The surface this binder covers is mostly helical and rich in arginine and lysine, with aromatic, aliphatic and acidic side chains among them. It belongs to the J domain of the pre-mRNA-splicing factor cwf23 from Schizosaccharomyces pombe.

Target sequence: DYYELLGINEDAQDQEIHRAWRKTSLKYHPDKNPNDPKAAEKFHMLQLAYNALIDVQLRKAYDSER

The binder is an antibody Fv, with a heavy chain (HC) and a light chain (LC), each numbered sequentially.

Starting design: VH: QVQLQESGPGLVKPSQTLSLTCSFSGFSFTSDDEEVGWIRQPSGKGLEWLAHISVGDYTLYNPSLKSRLTISKDTSKNQVSLKITSVTAADTAVYFCAHSDLEISATDYWGQGTLVTVSS VL: DIQMTQSTSSLSASVGDRVTITCRASQSVSRFLNWYQQKPGKAVKLLIYYTSNLHSGVPSRFSGSGSGTDYTLTISSLQQEDFATYFCQQVPRPPWTFGQGTKLEIK

Predicted structure:
């Protein structure tokens, strides 16, 4: 669940989505977590969640499938 | 009142390490919505973001410069520092320290900048 | 990296003019677009964040608009203190890149 990954409510607006992604992705950034496959996977999953939720059309598609 | 003040060497020789310090006041740097970072501007040119550091010591660097940059903070002194290794003339610029607020996703307060010249 | 282009590097205008400055992104920035004002010897000042929100203390003659890749900053009636260089910045994708700047000069 993309909302759970970012730690935000399902009704979050774009600025909250961006803010949450900035905070969570820094924690798992490859620069801080070299040679850590679990952190790399988490970072990738956070990128997917952000890309899906920050775009209006992709978010509509995601929300309708949940 | 938020203030940020850059301090640097003015003149650095090529191949040396450039060290910059930002002293700040008017915010406590205790919120995870706060970041302090560095932006530079070569003469007559645009702005280039370099790095920032958050309250939790999470750092992010411009990938084009990442191998040469180190950002750090000393919260007991209200300071953030930047080092740039192996400088060349291309690193000649005005260097700005700046505060960013994640609630508005913007860099809301900037220092006045300090000129660093890389010359033999 | 997202490239930010301000096609006009220098613009001449008179006090009282309506001025529009444009900014184009190489891909959509989802309205996460900020505007900054720079005067020589002074700290850079945030004017507008998230396309159209005025930062605290910014006069109402400044406004912003846009979506997708195309954004504008408008000064509805230019004042003497508005002669400066203006930069746009995108924030959805690091590295956070700026436009090259538009210098607003006295005609």

All structures and binding changes described here are computational predictions, not laboratory observations. Each design is built on, and compared with, the best so far, called the parent sequence. Residues without an HC or LC label belong to the target.

## Design 1

Q: Does threonine in place of HC Leu102 reduce affinity for the target?

A: Yes, predicted affinity decreases. In the parent sequence, this CDR-H3 leucine rests against Arg22 and Lys23. The variant cannot be placed reliably on the target, but a shorter, polar side chain may cover their hydrocarbon stems less well.

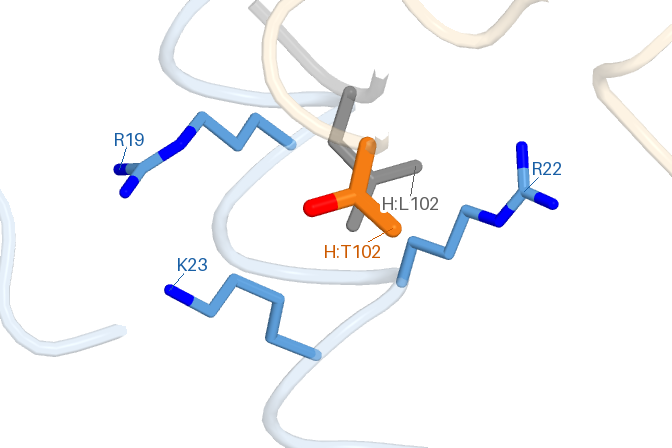
Threonine (orange) in place of HC Leu102 (gray), with target Arg19, Arg22 and Lys23 in blue. Each close-up shows one of several predicted models, with close polar atoms joined by dashes; the text goes by what most predictions agree on, which may be fewer bonds.

## Design 2

Q: Would glycine in place of HC Tyr58 be preferred over the parent sequence?

A: No; neither is predicted to bind better, so tyrosine stays. Its ring, in CDR-H2, lies against Leu26, Lys27 and Lys32, whereas glycine only grazes Leu26 and Lys32. Elsewhere, LC Ser30 gains a hydrogen bond to the Ile54 backbone and HC Lys66 stops packing against Asp31. Despite its contacts, the ring appears dispensable.

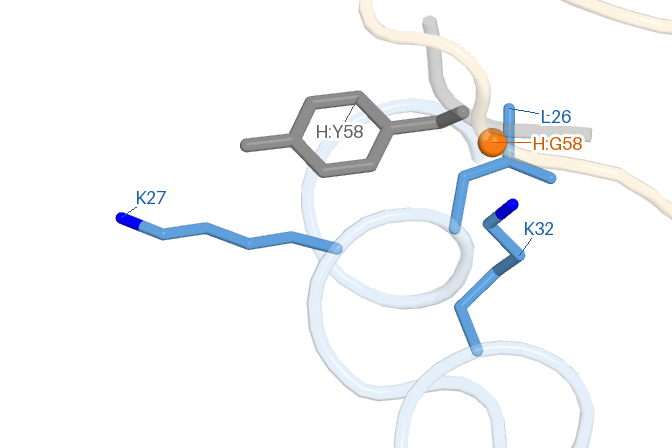
Glycine in place of HC Tyr58, with target Leu26, Lys27 and Lys32.

## Design 3

Q: In which direction does glutamine in place of LC Tyr50 push binding?

A: Sharply downward, by prediction. This CDR-L2 tyrosine hydrogen-bonds to Asp14 and leans on Gln15. No dependable structure emerges for the variant; possibly a flexible amide cannot replace the ring's reach and flat surface.

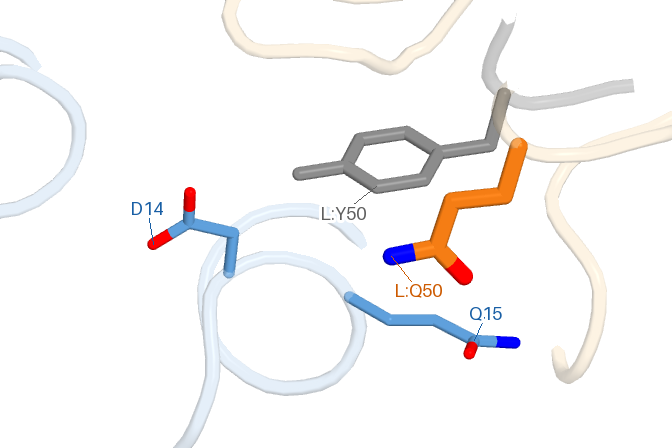
Glutamine in place of LC Tyr50, with target Asp14 and Gln15.

## Design 4

Q: Does methionine in place of LC Trp96 reduce affinity?

A: No, computed affinity seems steady, and the parent sequence stays. The CDR-L3 tryptophan packs against Arg22, which methionine hardly reaches. The backbone hydrogen bond from LC Val91 to His18 disappears, while LC Ser30 gains one to the Ile54 backbone, perhaps offsetting the losses.

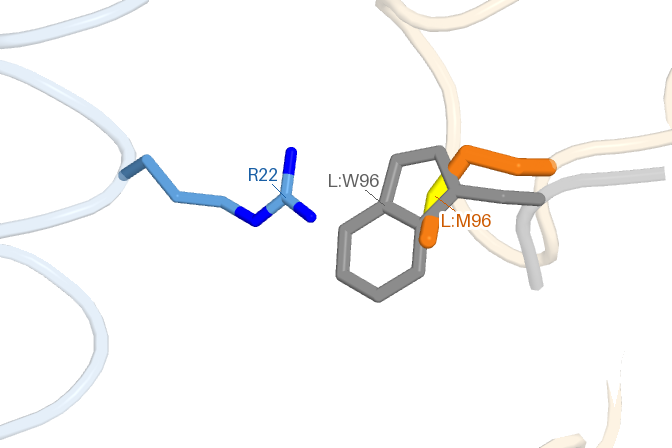
Methionine in place of LC Trp96, with target Arg22.

## Design 5

Q: Would leucine in place of HC Ser105 be preferred for engaging the target?

A: No, the parent sequence is predicted to bind far better. This CDR-H3 serine hydrogen-bonds to His18. Leucine has no hydroxyl and may crowd the site, though the variant's position on the target is too uncertain to tell.

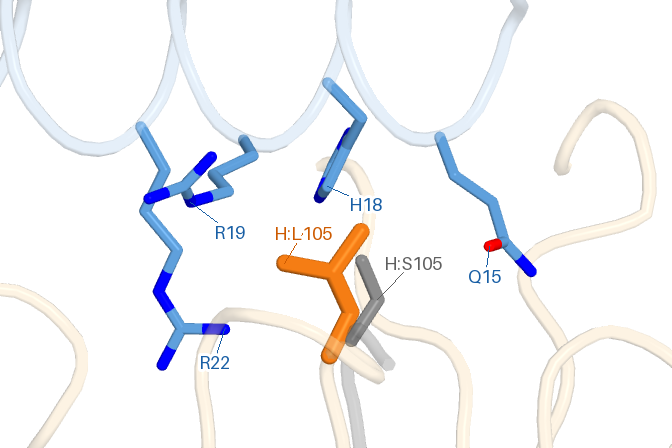
Leucine in place of HC Ser105, with target Gln15, His18, Arg19 and Arg22.

## Design 6

Q: In which direction does aspartate in place of LC Asn53 push binding?

A: Nowhere; modelled binding stays put, and asparagine remains. It only brushes Gln15 from CDR-L2, and aspartate makes no lasting contact, suggesting a peripheral position. HC Asp32 also loses its salt bridge to Lys23, at no evident net cost.

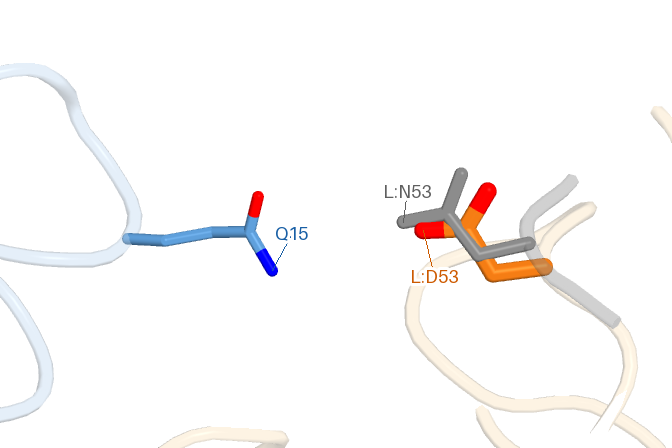
Aspartate in place of LC Asn53, with target Gln15.

## Design 7

Q: Does lysine in place of LC Tyr50 reduce affinity?

A: Yes, affinity is expected to fall. Lysine could in principle pair with Asp14, but no trustworthy arrangement of the complex is found. As with glutamine, a flexible polar chain seems a poor replacement for the ring against Gln15.

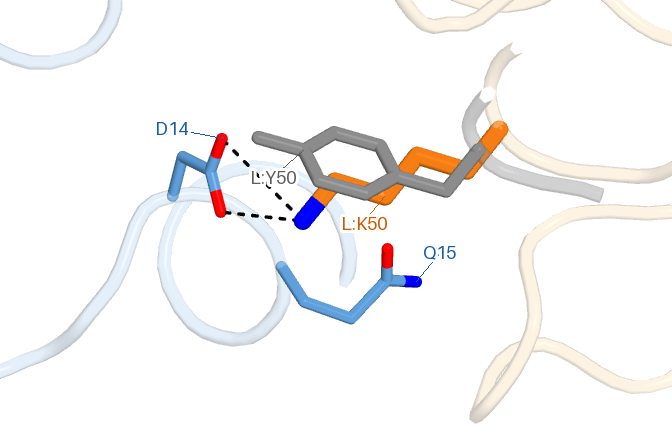
Lysine in place of LC Tyr50, with target Asp14 and Gln15.

## Design 8

Q: Would phenylalanine in place of HC Tyr58 be preferred over the parent sequence?

A: No, the parent sequence has better predicted binding. The substitution removes only the hydroxyl from the ring beside Leu26, Lys27 and Lys32, yet leaves the binder's placement uncertain. Since glycine is tolerated here, the contacts do not explain this result.

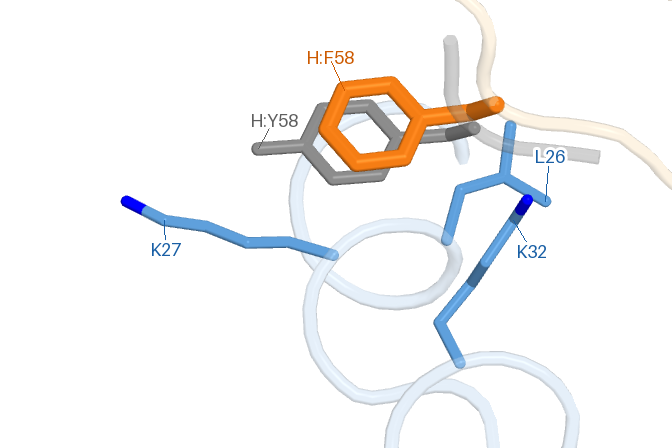
Phenylalanine in place of HC Tyr58, with target Leu26, Lys27 and Lys32.

## Design 9

Q: In which direction does tyrosine in place of LC Ser30 push binding?

A: Strongly upward in the prediction, and this becomes the parent sequence. The CDR-L1 serine scarcely reaches Ile54. Tyrosine packs against Ile54 and Asp55 and hydrogen-bonds to Asp55. A ring tipped with a hydroxyl probably suits this pairing of hydrophobic and acidic neighbors.

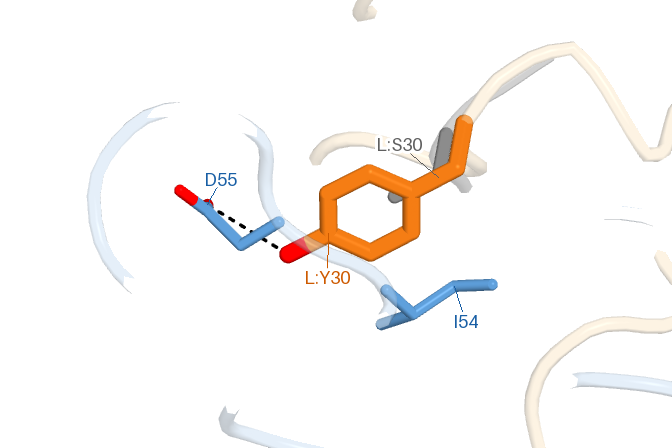
Tyrosine in place of LC Ser30, with target Ile54 and Asp55.

## Design 10

Q: Does tryptophan in place of HC Leu102 reduce affinity?

A: Yes, computed affinity drops. Tryptophan keeps leucine's contact with Arg22 and adds His18, while packing against Arg19 passes from HC Glu103 to HC Asp33. With threonine also disfavored, the site seems to prefer a medium-sized hydrophobic side chain, even when a larger one reaches further.

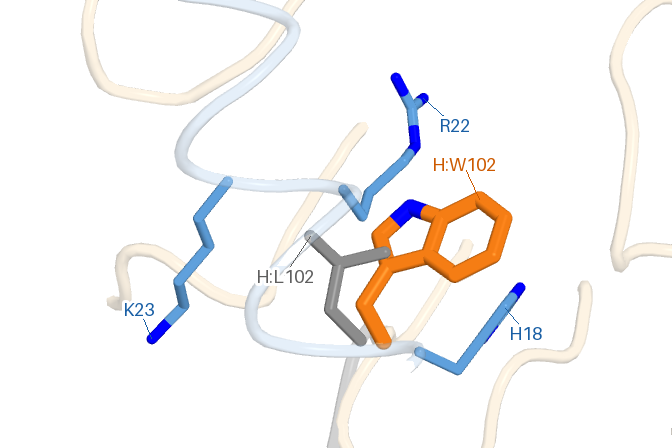
Tryptophan in place of HC Leu102, with target His18, Arg22 and Lys23.

## Design 11

Q: Would leucine in place of HC Glu35 be preferred for engaging the target?

A: No, the parent sequence is expected to bind much better. This CDR-H1 glutamate forms a salt bridge with Arg22. The variant yields no reliable complex, but leucine would presumably leave the arginine without its countercharge.

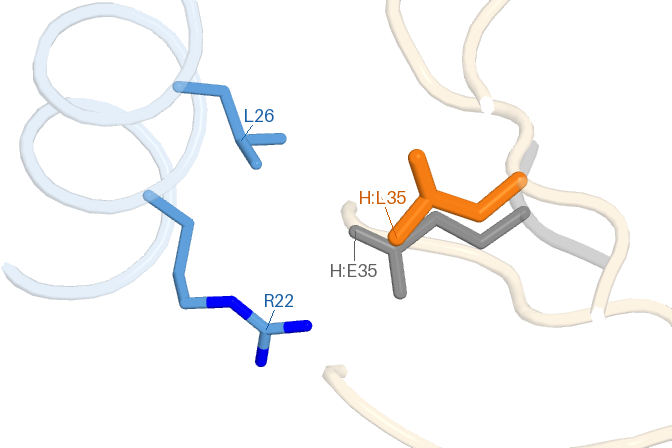
Leucine in place of HC Glu35, with target Arg22 and Leu26.

## Design 12

Q: In which direction does binding move with glycine in place of HC Tyr58, valine in place of HC Glu103, leucine in place of HC Ser105 and tyrosine in place of LC Trp96?

A: Steeply downward, as modelled. Glycine gives up packing against Leu26 and Lys27, and valine retains little of glutamate's contact with Arg19. Leucine trades the His18 hydrogen bond for packing against His18 and Arg19, while the new tyrosine still meets Arg22. LC Val91 gains packing against His18, and LC Tyr50 loses it against Asp14. The leucine is a plausible culprit, given design 5, but this combination cannot apportion the blame.

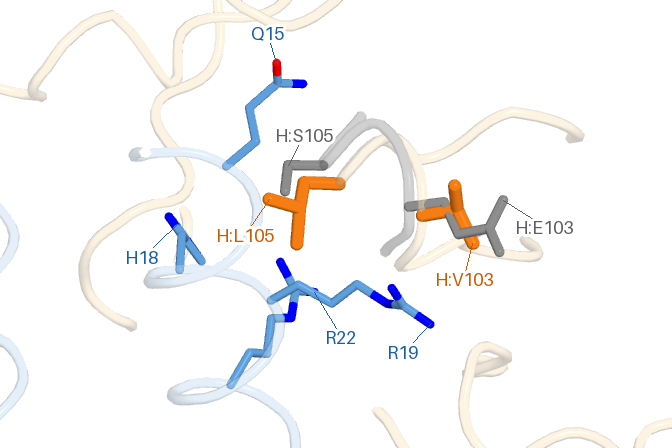
Leucine in place of HC Ser105 and valine in place of HC Glu103, with target Gln15, His18, Arg19 and Arg22.

## Design 13

Q: Does leucine in place of LC Pro92 reduce affinity?

A: No, predicted affinity increases, and the substitution is carried forward. This CDR-L3 position keeps its backbone hydrogen bond to the target's Tyr50 and now also packs against that residue. HC Ser105 gains a hydrogen bond to Arg22 as well. The added contacts, or release from proline's backbone constraint, may account for the gain.

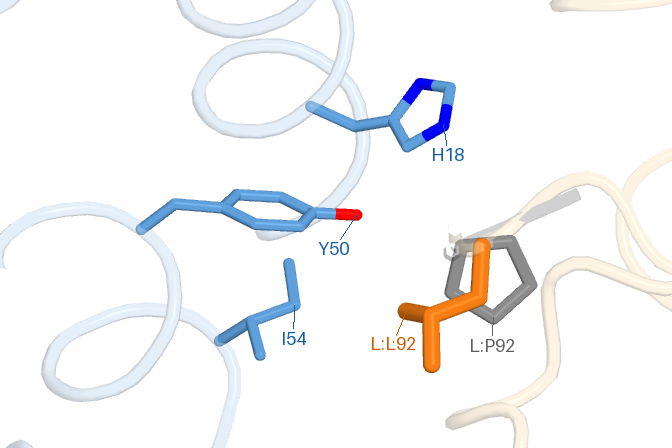
Leucine in place of LC Pro92, with target His18, Tyr50 and Ile54.

## Design 14

Q: Would a variant with glutamine in place of both HC Asp57 and HC Thr59, leucine in place of LC Phe32 and tyrosine in place of LC Val91 be preferred?

A: No, computed binding is far better for the parent sequence. In CDR-H2, HC Gln57 preserves the backbone hydrogen bond to Lys32, and HC Gln59 skims Lys32 but no longer Leu26. In CDR-L1, leucine keeps phenylalanine's contacts with His18 and Ile54 but loses Asp14 and Gln15. LC Tyr91 retains the backbone bond to His18 and adds packing there. HC Leu102 loses its packing against Lys23, and HC Ser105 its bond to Arg22. Losing the broad phenylalanine ring may matter, but none of these substitutions is tested alone.

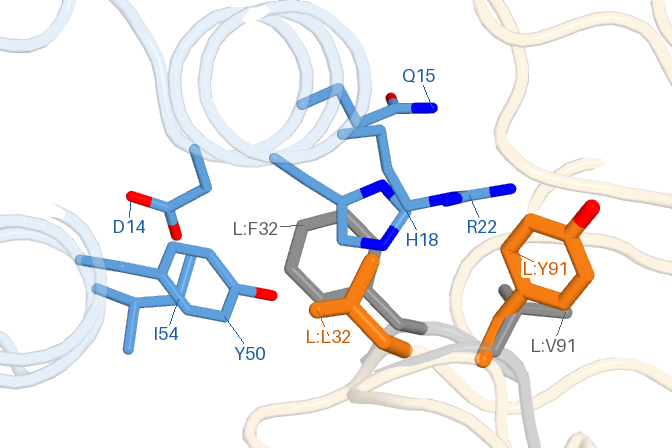
Leucine in place of LC Phe32 and tyrosine in place of LC Val91, with target Asp14, Gln15, His18, Arg22, Tyr50 and Ile54.

## Design 15

Q: In which direction does binding move with threonine in place of HC Ser54, leucine in place of HC Tyr58, lysine in place of HC Glu103 and alanine in place of LC Leu92?

A: Upward, by prediction, and all four enter the parent sequence. In CDR-H2, threonine lightly touches Leu26 where serine makes no stable contact, and leucine holds Leu26 and Lys27 but releases Lys32. Lysine only grazes Gln15 and Arg19, whereas glutamate packs against Arg19. Alanine keeps the backbone bond to the target's Tyr50 without leucine's packing, and LC Pro94 settles against Trp21. With several contacts thinning, the gain has no clear explanation, and no single substitution can be credited.

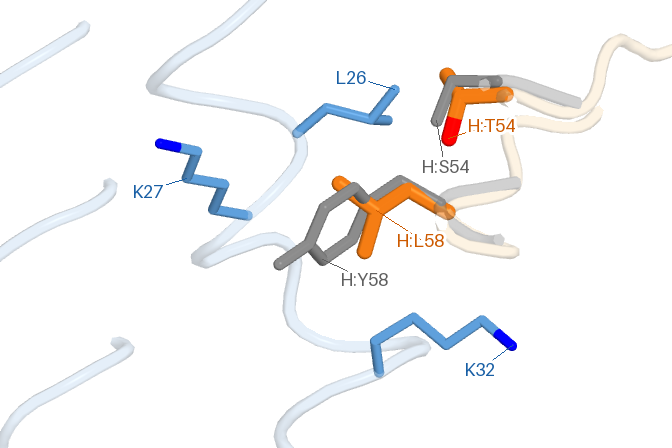
Leucine in place of HC Tyr58 and threonine in place of HC Ser54, with target Leu26, Lys27 and Lys32.

## Design 16

Q: Does aspartate in place of HC Glu35 reduce affinity?

A: No, modelled affinity seems steady, so glutamate stays. The shorter acid still forms the salt bridge with Arg22, and LC Arg93 gains contact with the target's Tyr50. Set beside design 11, this suggests that charge matters more than length here.

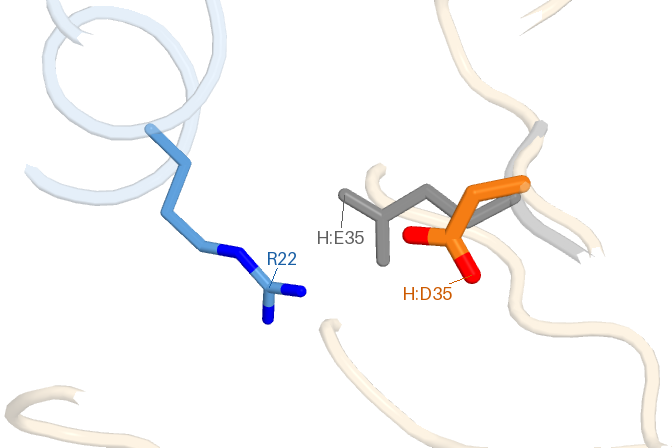
Aspartate in place of HC Glu35, with target Arg22.

## What the target wants

Design 15 is the best overall, predicted to bind far better than the start, with a confidently modelled interface. It carries HC Thr54, HC Leu58, HC Lys103, LC Tyr30 and LC Ala92.

Final sequence: VH: QVQLQESGPGLVKPSQTLSLTCSFSGFSFTSDDEEVGWIRQPSGKGLEWLAHITVGDLTLYNPSLKSRLTISKDTSKNQVSLKITSVTAADTAVYFCAHSDLKISATDYWGQGTLVTVSS VL: DIQMTQSTSSLSASVGDRVTITCRASQSVYRFLNWYQQKPGKAVKLLIYYTSNLHSGVPSRFSGSGSGTDYTLTISSLQQEDFATYFCQQVARPPWTFGQGTKLEIK

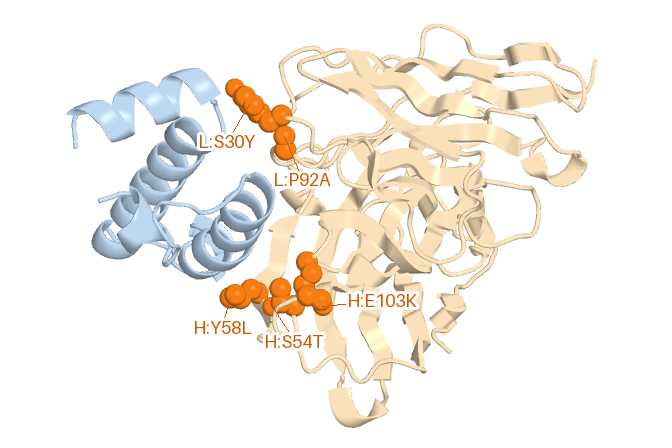
The final complex, with the target pale blue, the binder pale orange and side chains that differ from the start as orange spheres.

Against the target's basic helix, the predictions favor an acid at HC 35 for Arg22, a medium-sized hydrophobic residue at HC 102 for Arg22 and Lys23, and a small hydrogen-bonding residue at HC 105 for His18. HC Asp32 and HC Asp33 supply further salt bridges, though neither is varied.

On the light chain, they favor tyrosine at LC 30 for Ile54 and Asp55, and at LC 50 for Gln15. Phenylalanine at LC 32 looks worth keeping, on weaker evidence. LC 92 bonds through its backbone, and both leucine and alanine appear there in improved designs. HC 58, LC 53 and LC 96 tolerate some change.

The substitutions to avoid, by these predictions, are leucine at HC 35 or HC 105, threonine or tryptophan at HC 102, flexible polar chains at LC 50, and the seemingly conservative phenylalanine at HC 58.